# Reading an antibody interface, one edit at a time

The binder in this post covers a patch of its target where greasy and acidic side chains sit close together. The target is a NUDIX hydrolase from Bacillales, and the binder is an antibody Fv made of two chains, VH and VL. Leu31, Leu33, Trp42, Phe77 and Tyr80 of the target offer apolar and aromatic surface. Around them lie the acidic residues Glu30, Asp38, Glu39, Asp40, Glu83 and Asp84, and a strand running through Tyr86, Ala87, Glu88 and Tyr89.

In the starting design, VH lies along Asp38 to Asp40 and the strand at Glu88, while the tip of CDR-H3 reaches Trp42. VL places CDR-L1 near Phe77 and Tyr80, and CDR-L3 against Cys85 to Ala87 and Gln99.

Every structure and binding effect below was computed, not measured; the effects are plausible, but they remain predictions. Residues are numbered sequentially along each chain as shown.

Target sequence: MEYIQNMRKLIGHETLFTVGCGVMIVQNDELLLQHRIDEDSWCIPGGVMELGETFEETAKREALEETGLSIDRMELFGMYSGEDCYAEYSNGDKVYSVQVIFSAHSITGKLLQKGEESR

Starting binder: VH: QVQLVESGAEVKKPGSSVKVSCKASGGIQGSSAISWVRQAPGQGPEWMGGIVTKKGIVKYAPKFQGRVTITADDFAGTVYMELSSLRSEDTAMYYCAKRDVDIPKAGFDVWGKGTTVTVSS VL: QSVLTQPPSVSAAPGQKVTISCSGSSSNFLGLMLSWYQQLPGTAPKLLIYDAKKRPSGIPDRFSGSKSGTSATLGITGLQTGDEADYYCGTIGIGFFKREVFGGGTKLTVL

Predicted starting complex, target first:
């Protein structure tokens, strides 16, 4: 989070590249989603890469933080870029976020019961 | 239960712009993801973009990027879609739609009745 | 140009069963949160099925959904003349800046 805030101080509303890393967790043919209450939406676990992280570290960190689950093994599902990865905020901020998505193959831990709902 | 109502039908000339509004009954409480979907005669629905109200996150389908602007008046509980440089191919029914936040993995289960935009010489 | 492919039409007699398919044209849109919509003439789409096989409240169980790989199927049993409509599949992308996609539609005729 501090990365984006620091970059906005330097570049204002100019378009910022970020890398978003997420992970698909499927059990019994059901995809695990997080209800982003502040955004009124459902999405896979994930978030923005911090400086110095690998894609895998970002995906594992975000999954643990958001769901309480540790990802033991995962594989690359896909990478997405370009116009589909663009967002514009009402304050004028603009972002292209390269998306790196993994599929989880083995996990440990217990699903968190507080904060954002997981399904 | 939120209900969505679009503004009235419009007839426009090629090259002009149209701005359609979508008002939620009882206003929009908290953040809400509202999408614009159009449907040309005899064709399937086509997602144009959406906005998360109060957060101001806007996403556009690539086909419409550069021509569509989606905004919200959070106080009025109204979302707007403006489409510029109109062409005859933009003649369609325009809907606003949303997902029920209480149903995980829901599709679009709340739709407005739609409004027609006709582009003709 | 739809990434989701549906047959343009299907037909069956009242009381029969019909199935409508929806298949992805790209592995990056696998339809993990696939929905089905019914559109009666002159109306907005109505959600029939979400998450490939779940019914919203008020949808009778003669409407069913299934998914296998990048393909999904809507089933309608006990076909009624009132089921004559266009049917669309729709899916959402799995990234953080999601893209929503619909199929081209299938016209169901009840003969």
């Amino acid at each position: 989070m501090e990365y984006i805030q620091n970059m906005r101080k330097l570049i204002g509303h100019e378009t910022l590249f970020t890398v978003g890393c997420g992970v698909m967790i499927v059990q019994n043919d059901e995809l695990l989603l997080q209800h982003r209450i502040d955004e009124d939406s459902w999405c896979i676990p994930g978030g923005v890469m911090e400086l110095g992280e690998t894609f895998e570290e970002t995906a594992k960190r975000e999954a643990l933080e958001e769901t309480g689950l540790s990802i033991d093994r995962m594989e690359l599902f896909g990478m997405y870029s370009g116009e589909d990865c663009y967002a514009e905020y009402s304050n004028g901020d603009k972002v292209y976020s390269v998306q790196v998505i993994f599929s989880a193959h083995s996990i440990t831990g217990k699903l968190l019961q507080k904060g954002e709902e997981s399904r | 239960q939120v209900q969505l109502v679009e503004s009235g039908a419009e007839v426009k000339k090629p090259g002009s712009s149209v701005k359609v509004s979508c008002k939620a009954s009882g206003g929009i409480q908290g953040s809400s993801a509202i999408s614009w979907v159009r449907q040309a005669p005899g064709q399937g629905p086509e997602w144009m973009g959406g906005i998360v109200t109060k957060k101001g996150i806007v996403k556009y389908a690539p086909k419409f990027q550069g021509r569509v602007t989606i905004t919200a008046d959070d106080f009025a509980g109204t979302v707007y879609m403006e489409l510029s440089s109109l062409r005859s191919e933009d003649t369609a029914m325009y809907y606003c739609a949303k997902r029920d936040v209480d149903i995980p993995k829901a599709g679009f289960d709340v739709w407005g009745k739609g409004t027609t935009v006709t582009v003709s010489s | 140009q739809s990434v989701l492919t549906q047959p343009p039409s299907v037909s069956a007699a009242p009381g029969q069963k019909v199935t409508i398919s929806c298949s992805g044209s790209s592995s990056n849109f696998l339809g993990l949160m696939l929905s089905w919509y019914q559109q009666l003439p002159g109306t907005a789409p109505k959600l029939l099925i979400y998450d490939a096989k779940k019914r919203p409240s008020g949808i009778p169980d003669r409407f069913s959904g299934s998914k296998s790989g990048t393909s999904a199927t809507l089933g309608i049993t006990g076909l009624q003349t009132g089921d004559e409509a266009d049917y669309y599949c729709g899916t959402i992308g799995i990234g953080f800046f999601k893209r929503e996609v619909f199929g081209g539609g299938t016209k169901l005729t009840v003969l």

Each design was compared with the template, meaning the best design up to that point.

## Design 1: CDR-H2 and CDR-L3

This design combined three edits: VH lysine 55 to serine, VL glycine 95 to isoleucine and VL phenylalanine 97 to proline. The grip of the triple variant on the target was predicted to tighten, so it became the new template.

VH Lys55 had packed on Asp38; Ser55 still did, and its side chain also hydrogen-bonded to the backbone there. VL Gly95 had hardly met the target, whereas Ile95 packed on Tyr80, Gln99 and Ile101. VL Pro97 kept the contacts with Cys85 and Ala87 but gave up those with Tyr86, Val95 and Ser97, some of which neighboring VL Phe96 took over. The added apolar surface of Ile95 may have helped, but the three edits came together and the credit can't be divided.

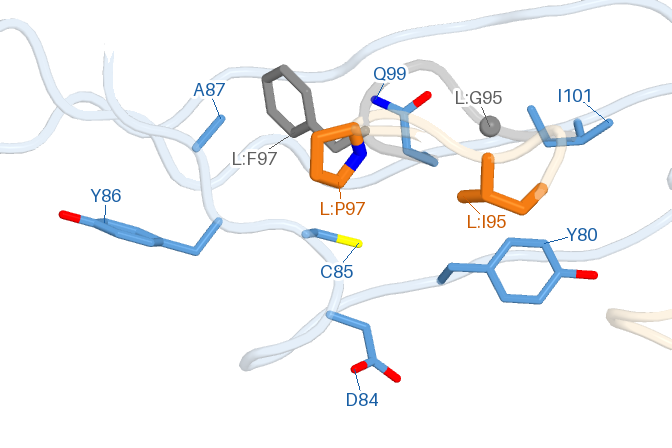
In this close-up of VL phenylalanine 97 to proline and VL glycine 95 to isoleucine, old side chains are gray, new ones orange and target residues blue, among them Tyr80, Cys85, Ala87 and Gln99. Here and below, any dashes link polar atoms that lie close in one sampled model; a bond that most other predictions lack is treated as absent in the text.

## Design 2: CDR-H2

The edit was VH glycine 56 to asparagine. The variant was predicted to be no different from the template in binding, and the template stayed as it was.

Gly56 sat beside target Ser90, joined to it by hydrogen bonds between the two backbones. Asn56 had no lasting contact with the target at all. Losing those bonds would normally be expected to cost something, so the contacts don't explain the level result.

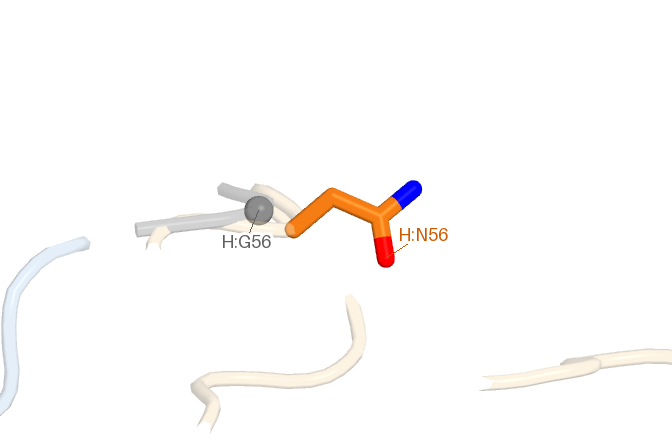
VH glycine 56 to asparagine, with the old binder laid onto the new pose; no target residue is close enough to be drawn.

## Design 3: CDR-H3

Here VH lysine 105 became arginine. With this edit, binding was expected to stay level with the template, which was kept.

Lys105, near the tip of CDR-H3, only grazed Leu33 and Trp42 of the target. Arg105 packed properly on Trp42. Elsewhere, VH Val52 and Ile57 gained packing on Asp38, while VL Arg99 lost its side-chain hydrogen bond to the backbone of Tyr86. Lysine and arginine are both long and positively charged, which may be why the swap changed so little.

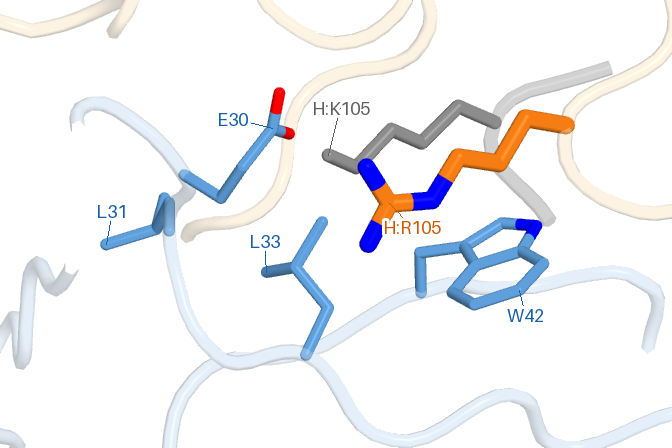
VH lysine 105 to arginine, drawn with target residues Glu30, Leu31, Leu33 and Trp42.

## Design 4: CDR-L1

The edit was VL glycine 31 to leucine. Predicted affinity increased relative to the template, and the leucine was carried forward.

Neither Gly31 nor Leu31 made a lasting contact with the target. The differences appeared elsewhere: VH Val52 and Ile57 packed on Asp38, and the side chain of VH Lys59 hydrogen-bonded to the backbone of Glu39. Against that, VL Ile95 lost Ile101 and VL Phe96 lost its packing on Gln99. These contacts don't show how the leucine helped. Any benefit may be indirect, perhaps through the shape of the binder's own loop.

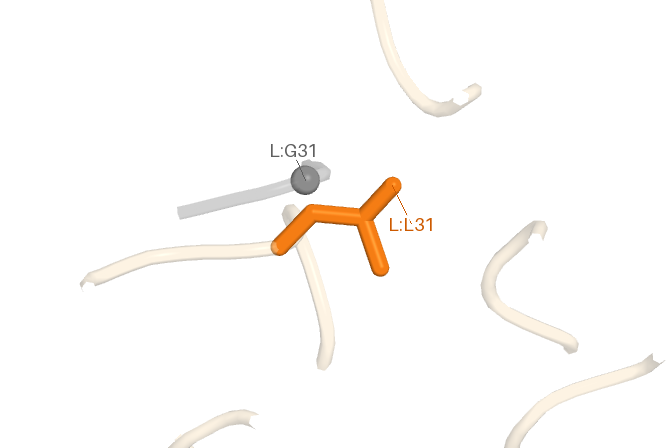
VL glycine 31 to leucine; no target residue is close enough to be drawn.

## Design 5: CDR-L3

This time VL proline 97 was changed to glycine. The edit seemed to diminish affinity, and by a large margin in the prediction, so proline stayed in the template.

Pro97 packed on Cys85, Tyr86 and Ala87 of the target. Gly97 lost all three and only brushed Ser41 and Trp42. Its neighbors suffered too: VL Phe96 lost its packing on Tyr89 and its backbone hydrogen bond to Gln99. Glycine has no side chain to pack with, which probably accounts for part of the loss.

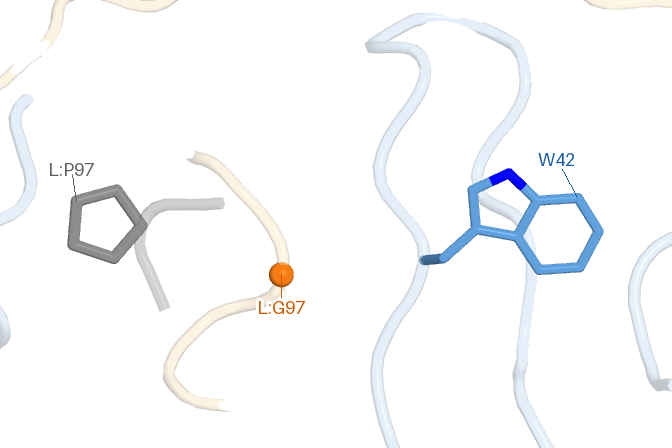
VL proline 97 to glycine, with the old binder laid onto the new pose and target Trp42 drawn.

## Design 6: CDR-H2

Status of VH serine 55 to arginine: predicted affinity diminished versus the template, which kept its serine.

Ser55 packed on Asp38, and its side chain hydrogen-bonded to that residue's backbone. Arg55 exchanged the hydrogen bond for a salt bridge with the same aspartate, while VH Val101 lost its packing on Asp40. Opposite charges looked promising on paper. One possible reason for the loss is that a long, flexible arginine has to give up more freedom than a small serine to settle against the target.

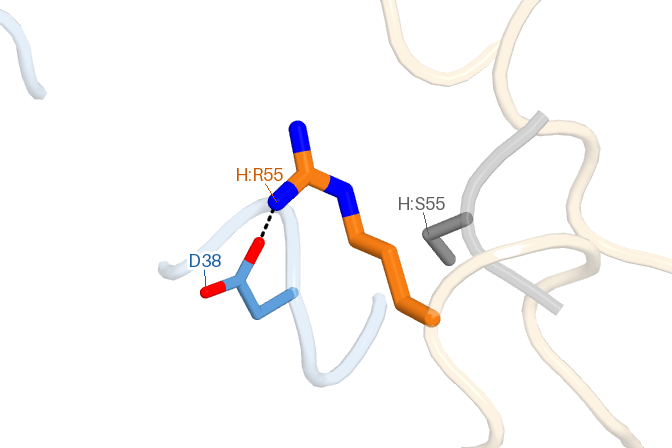
VH serine 55 to arginine, beside target Asp38.

## Design 7: CDR-L3

The edit was VL isoleucine 94 to arginine. The grip of this variant on the target was predicted to loosen severely, and the template was retained.

Ile94 sat lightly near Met24, Ile44 and Tyr80 of the target. Arg94 made equally faint contact with Leu33, Trp42, Cys43 and Ile44, and the whole binder shifted. VL Ile95 moved from Tyr80 to Ile44 and Ile101, and VL Phe96 lost Ala87. A likely reason is that a charged side chain fits poorly in such apolar surroundings.

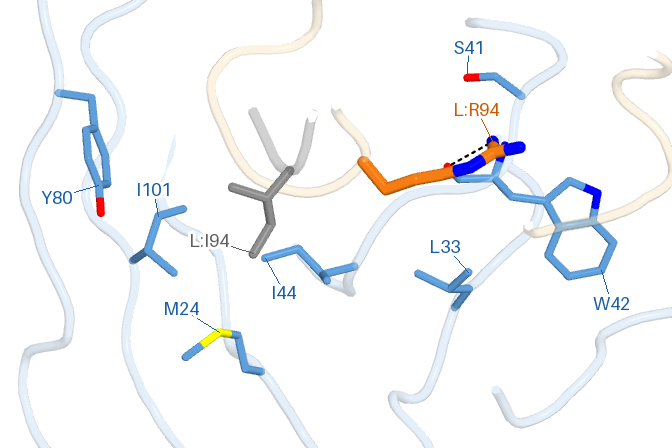
VL isoleucine 94 to arginine, with target residues including Met24, Leu33, Trp42, Ile44 and Tyr80.

## Design 8: CDR-H1, CDR-H3 and CDR-L3

Three edits were made at once: VH serine 31 to aspartate, VH proline 104 to serine and VL phenylalanine 96 to leucine. The combination was predicted to be a weaker binder than the template, and none of the edits was kept.

VH residue 31 had no lasting contact before or after. VH Pro104 had packed on Trp42, which Ser104 barely reached. VL Phe96 had packed on Ala87, Tyr89 and Val95, with a backbone hydrogen bond to Gln99; Leu96 packed on Tyr80 instead. The smaller side chains at 104 and 96 may both have cost packing, but the design can't say which edit mattered most.

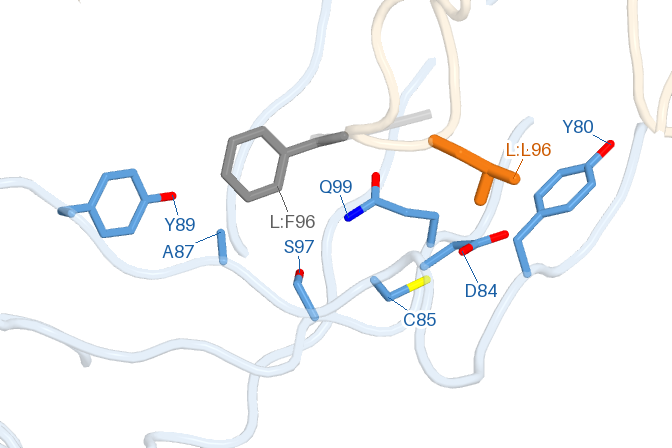
VL phenylalanine 96 to leucine, with target residues including Tyr80, Ala87, Tyr89 and Gln99.

## Design 9: CDR-H2 and CDR-L3

This design joined VH valine 52 to asparagine, VL isoleucine 94 to phenylalanine and VL phenylalanine 96 to glutamate. With all three in place, binding was expected to decrease relative to the template, which remained unchanged.

VH Val52 had packed on Asp38, Glu39 and Asp40; the side chain of Asn52 kept only a hydrogen bond to the backbone of Asp40. VL Phe94 gained broad packing on Met24, Ile44, Phe77, Tyr80 and Ile101. VL Glu96 held the backbone hydrogen bond to Gln99 but lost the aromatic packing and sat near Glu39. That pairing of like charges is a plausible cost, though the three effects can't be separated.

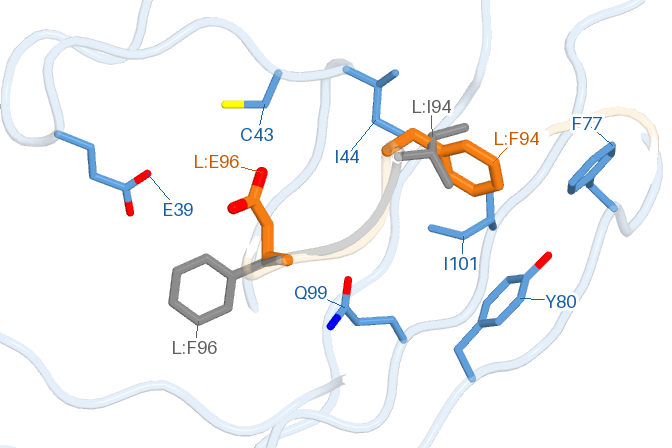
VL phenylalanine 96 to glutamate and VL isoleucine 94 to phenylalanine, with target residues including Glu39, Ile44, Phe77, Tyr80 and Gln99.

## Design 10: CDR-H2

VH valine 52 was changed to alanine. Predicted affinity matched that of the template, so the valine stayed.

Val52 packed on Asp38, Glu39 and Asp40, while the smaller Ala52 reached only Glu39. The binder also shifted. Backbone hydrogen bonds formed between VH Ser55 and Asp38 and between VH Gly56 and Ser90, and VH Ile57 packed on Tyr89 in place of Asp38. These gains may have offset the packing lost at position 52.

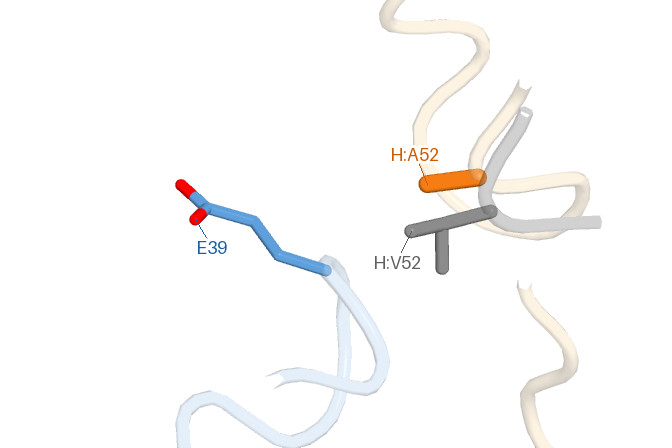
VH valine 52 to alanine, with the old binder laid onto the new pose and target Glu39 drawn.

## Design 11: CDR-H2

The edit was VH isoleucine 57 to leucine. It seemed to enhance affinity, with a large predicted gain, and this design became the new template.

Ile57 packed on Asp38 and Glu39. Leu57 kept Glu39 and exchanged Asp38 for the aromatic Tyr89. Around it, VH Ser31 and Ala33 gained contacts with Asp40, and VH Gly56 bonded backbone to backbone with Ser90. VH Lys59 lost its hydrogen bonds to the backbones of Glu39 and Asp40. An apolar side chain suits Tyr89 better than a charged aspartate, which may be part of the answer, but so modest a swap doesn't fully explain so large an effect.

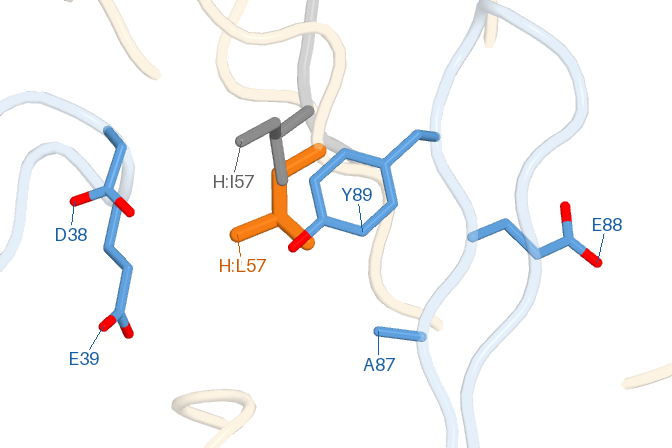
VH isoleucine 57 to leucine, with the old binder laid onto the new pose and target residues Asp38, Glu39, Ala87, Glu88 and Tyr89 drawn.

## Design 12: CDR-L3

Status of VL proline 97 to lysine: predicted affinity fell far below that of the template, and proline was kept.

Pro97 again packed on Cys85, Tyr86 and Ala87. Lys97 left all three and only skimmed Glu39. In CDR-L1, VL Ser27 lost Phe77 and Tyr80, and VL Leu30 lost Phe77. A long, charged lysine is probably a poor replacement for compact, apolar packing here.

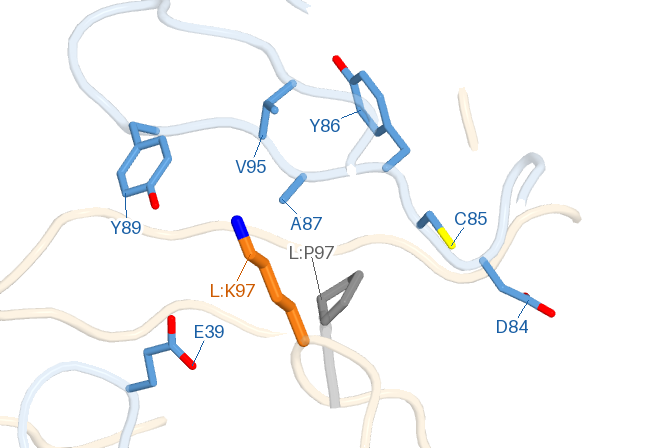
VL proline 97 to lysine, with target residues including Glu39, Cys85, Tyr86 and Ala87.

## Design 13: CDR-H2

VH valine 52 to alanine was tried again, now alongside Leu57. The grip of this variant on the target was predicted to loosen, and the template held its valine.

Val52 packed on Glu39 and Asp40; Ala52 kept only Glu39. Alanine's smaller side chain offers less to pack with, a likely cost. Unlike in design 10, few contacts were gained in return, just VL Phe96 on Val95.

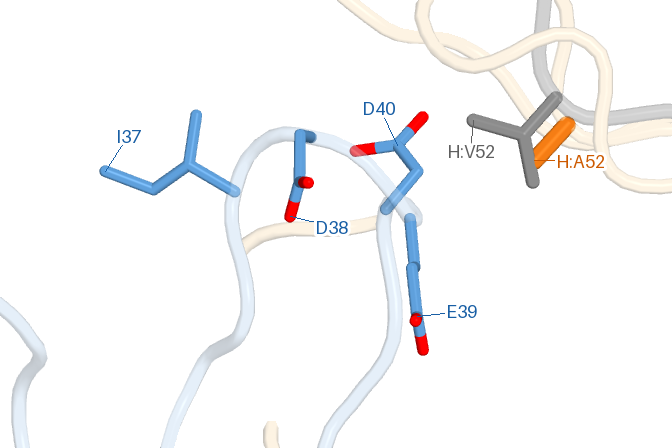
VH valine 52 to alanine, with target residues Ile37, Asp38, Glu39 and Asp40.

## Design 14: CDR-H1

The edit was VH serine 32 to asparagine. The variant was predicted to be no different from the template in binding, and the template was left alone.

Ser32 sat at the fringe of the interface, just touching Asp40, and Asn32 did the same. The one recorded loss was the packing of VH Lys105 on Leu33. Exchanging one uncharged polar side chain for another at the edge probably changes little.

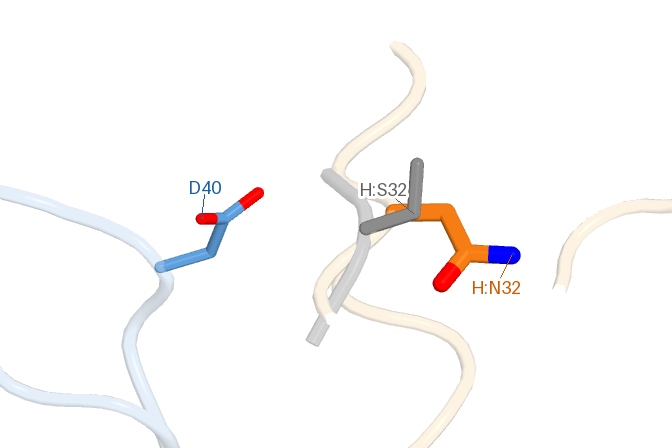
VH serine 32 to asparagine, beside target Asp40.

## Design 15: CDR-L3

VL phenylalanine 96 was changed to asparagine. With this edit, binding was expected to decrease greatly relative to the template, so phenylalanine stayed.

Phe96 packed on Glu39, Ala87 and Ser97, and its backbone hydrogen-bonded to Gln99. Asn96 packed only on Gln99, without that bond. VH Ala33 also lost its contacts with Asp40. Asparagine is smaller and polar, and so probably can't replace the broad packing of an aromatic ring.

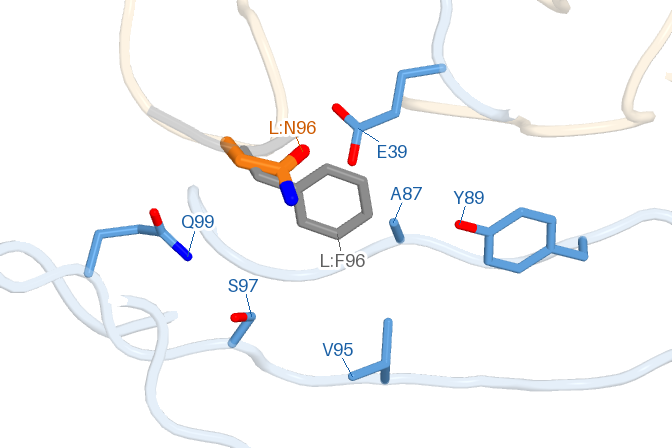
VL phenylalanine 96 to asparagine, with target residues including Glu39, Ala87, Tyr89, Ser97 and Gln99.

## Design 16: CDR-H2

The edit was VH valine 58 to methionine. Predicted affinity matched that of the template, which was not replaced.

Val58 packed on Glu88 and paired with it through backbone hydrogen bonding. Met58 preserved both and added packing on Tyr89 and Ser90. The shared backbone bond may explain why the edit was tolerated; the extra contacts brought no predicted gain.

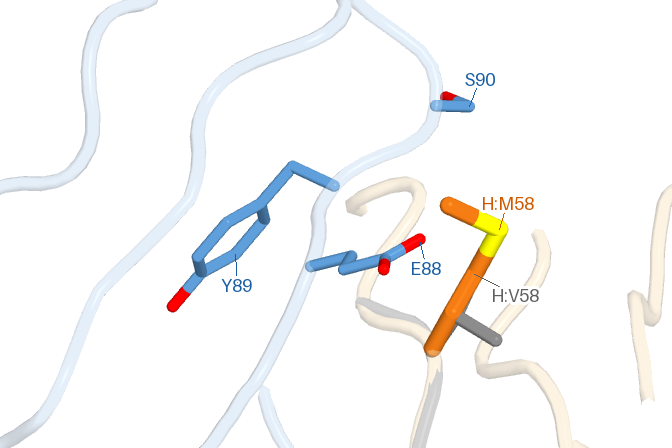
VH valine 58 to methionine, with target residues Glu88, Tyr89 and Ser90.

## The best design

Design 11 finished as the best. It carries Ser55 and Leu57 in VH, and Leu31, Ile95 and Pro97 in VL. It is predicted to bind far more strongly than the starting design, and its modelled interface is a confident one.

Final binder: VH: QVQLVESGAEVKKPGSSVKVSCKASGGIQGSSAISWVRQAPGQGPEWMGGIVTKSGLVKYAPKFQGRVTITADDFAGTVYMELSSLRSEDTAMYYCAKRDVDIPKAGFDVWGKGTTVTVSS VL: QSVLTQPPSVSAAPGQKVTISCSGSSSNFLLLMLSWYQQLPGTAPKLLIYDAKKRPSGIPDRFSGSKSGTSATLGITGLQTGDEADYYCGTIGIIFPKREVFGGGTKLTVL

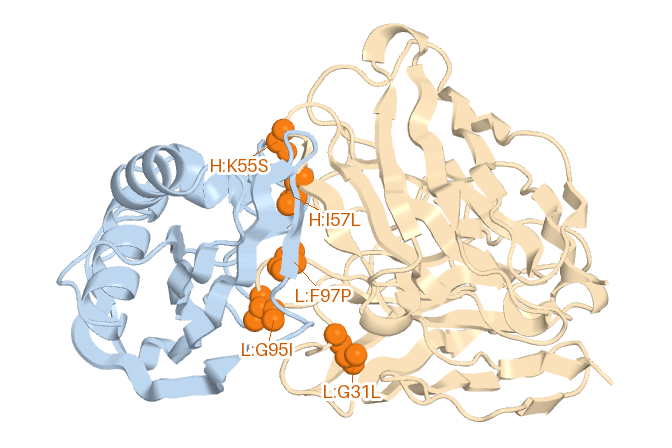
The whole final complex, with the target in pale blue, the binder in pale orange and the side chains that differ from the start as orange spheres.

## What this target wants from a binder

The predictions favor an apolar, well-packed CDR-L3. At VL 96 they favor phenylalanine: asparagine alone was far worse, and leucine and glutamate each appeared in weaker combinations. At VL 97 they favor compact proline over glycine or lysine. VL 94 should stay uncharged, since arginine was strongly disfavored; phenylalanine there was never tested alone. Isoleucine at VL 95 makes good contacts, but its own share of the gain is unknown.

Against the acidic stretch from Asp38 to Asp40, the predictions favor small or apolar side chains over added positive charge. Serine at VH 55 beat arginine, despite arginine's salt bridge. Leucine at VH 57 gave a large gain over isoleucine. Valine at VH 52 is the safer choice, as alanine was level in one template and worse in the next.

Leucine at VL 31 helped without touching the target, a reminder that contacts don't tell the whole story. The single edits tried at VH 32, 56, 58 and 105 made little difference. Above all, the predictions advise against putting charge into the middle of CDR-L3 or trimming away the side chains that pack there.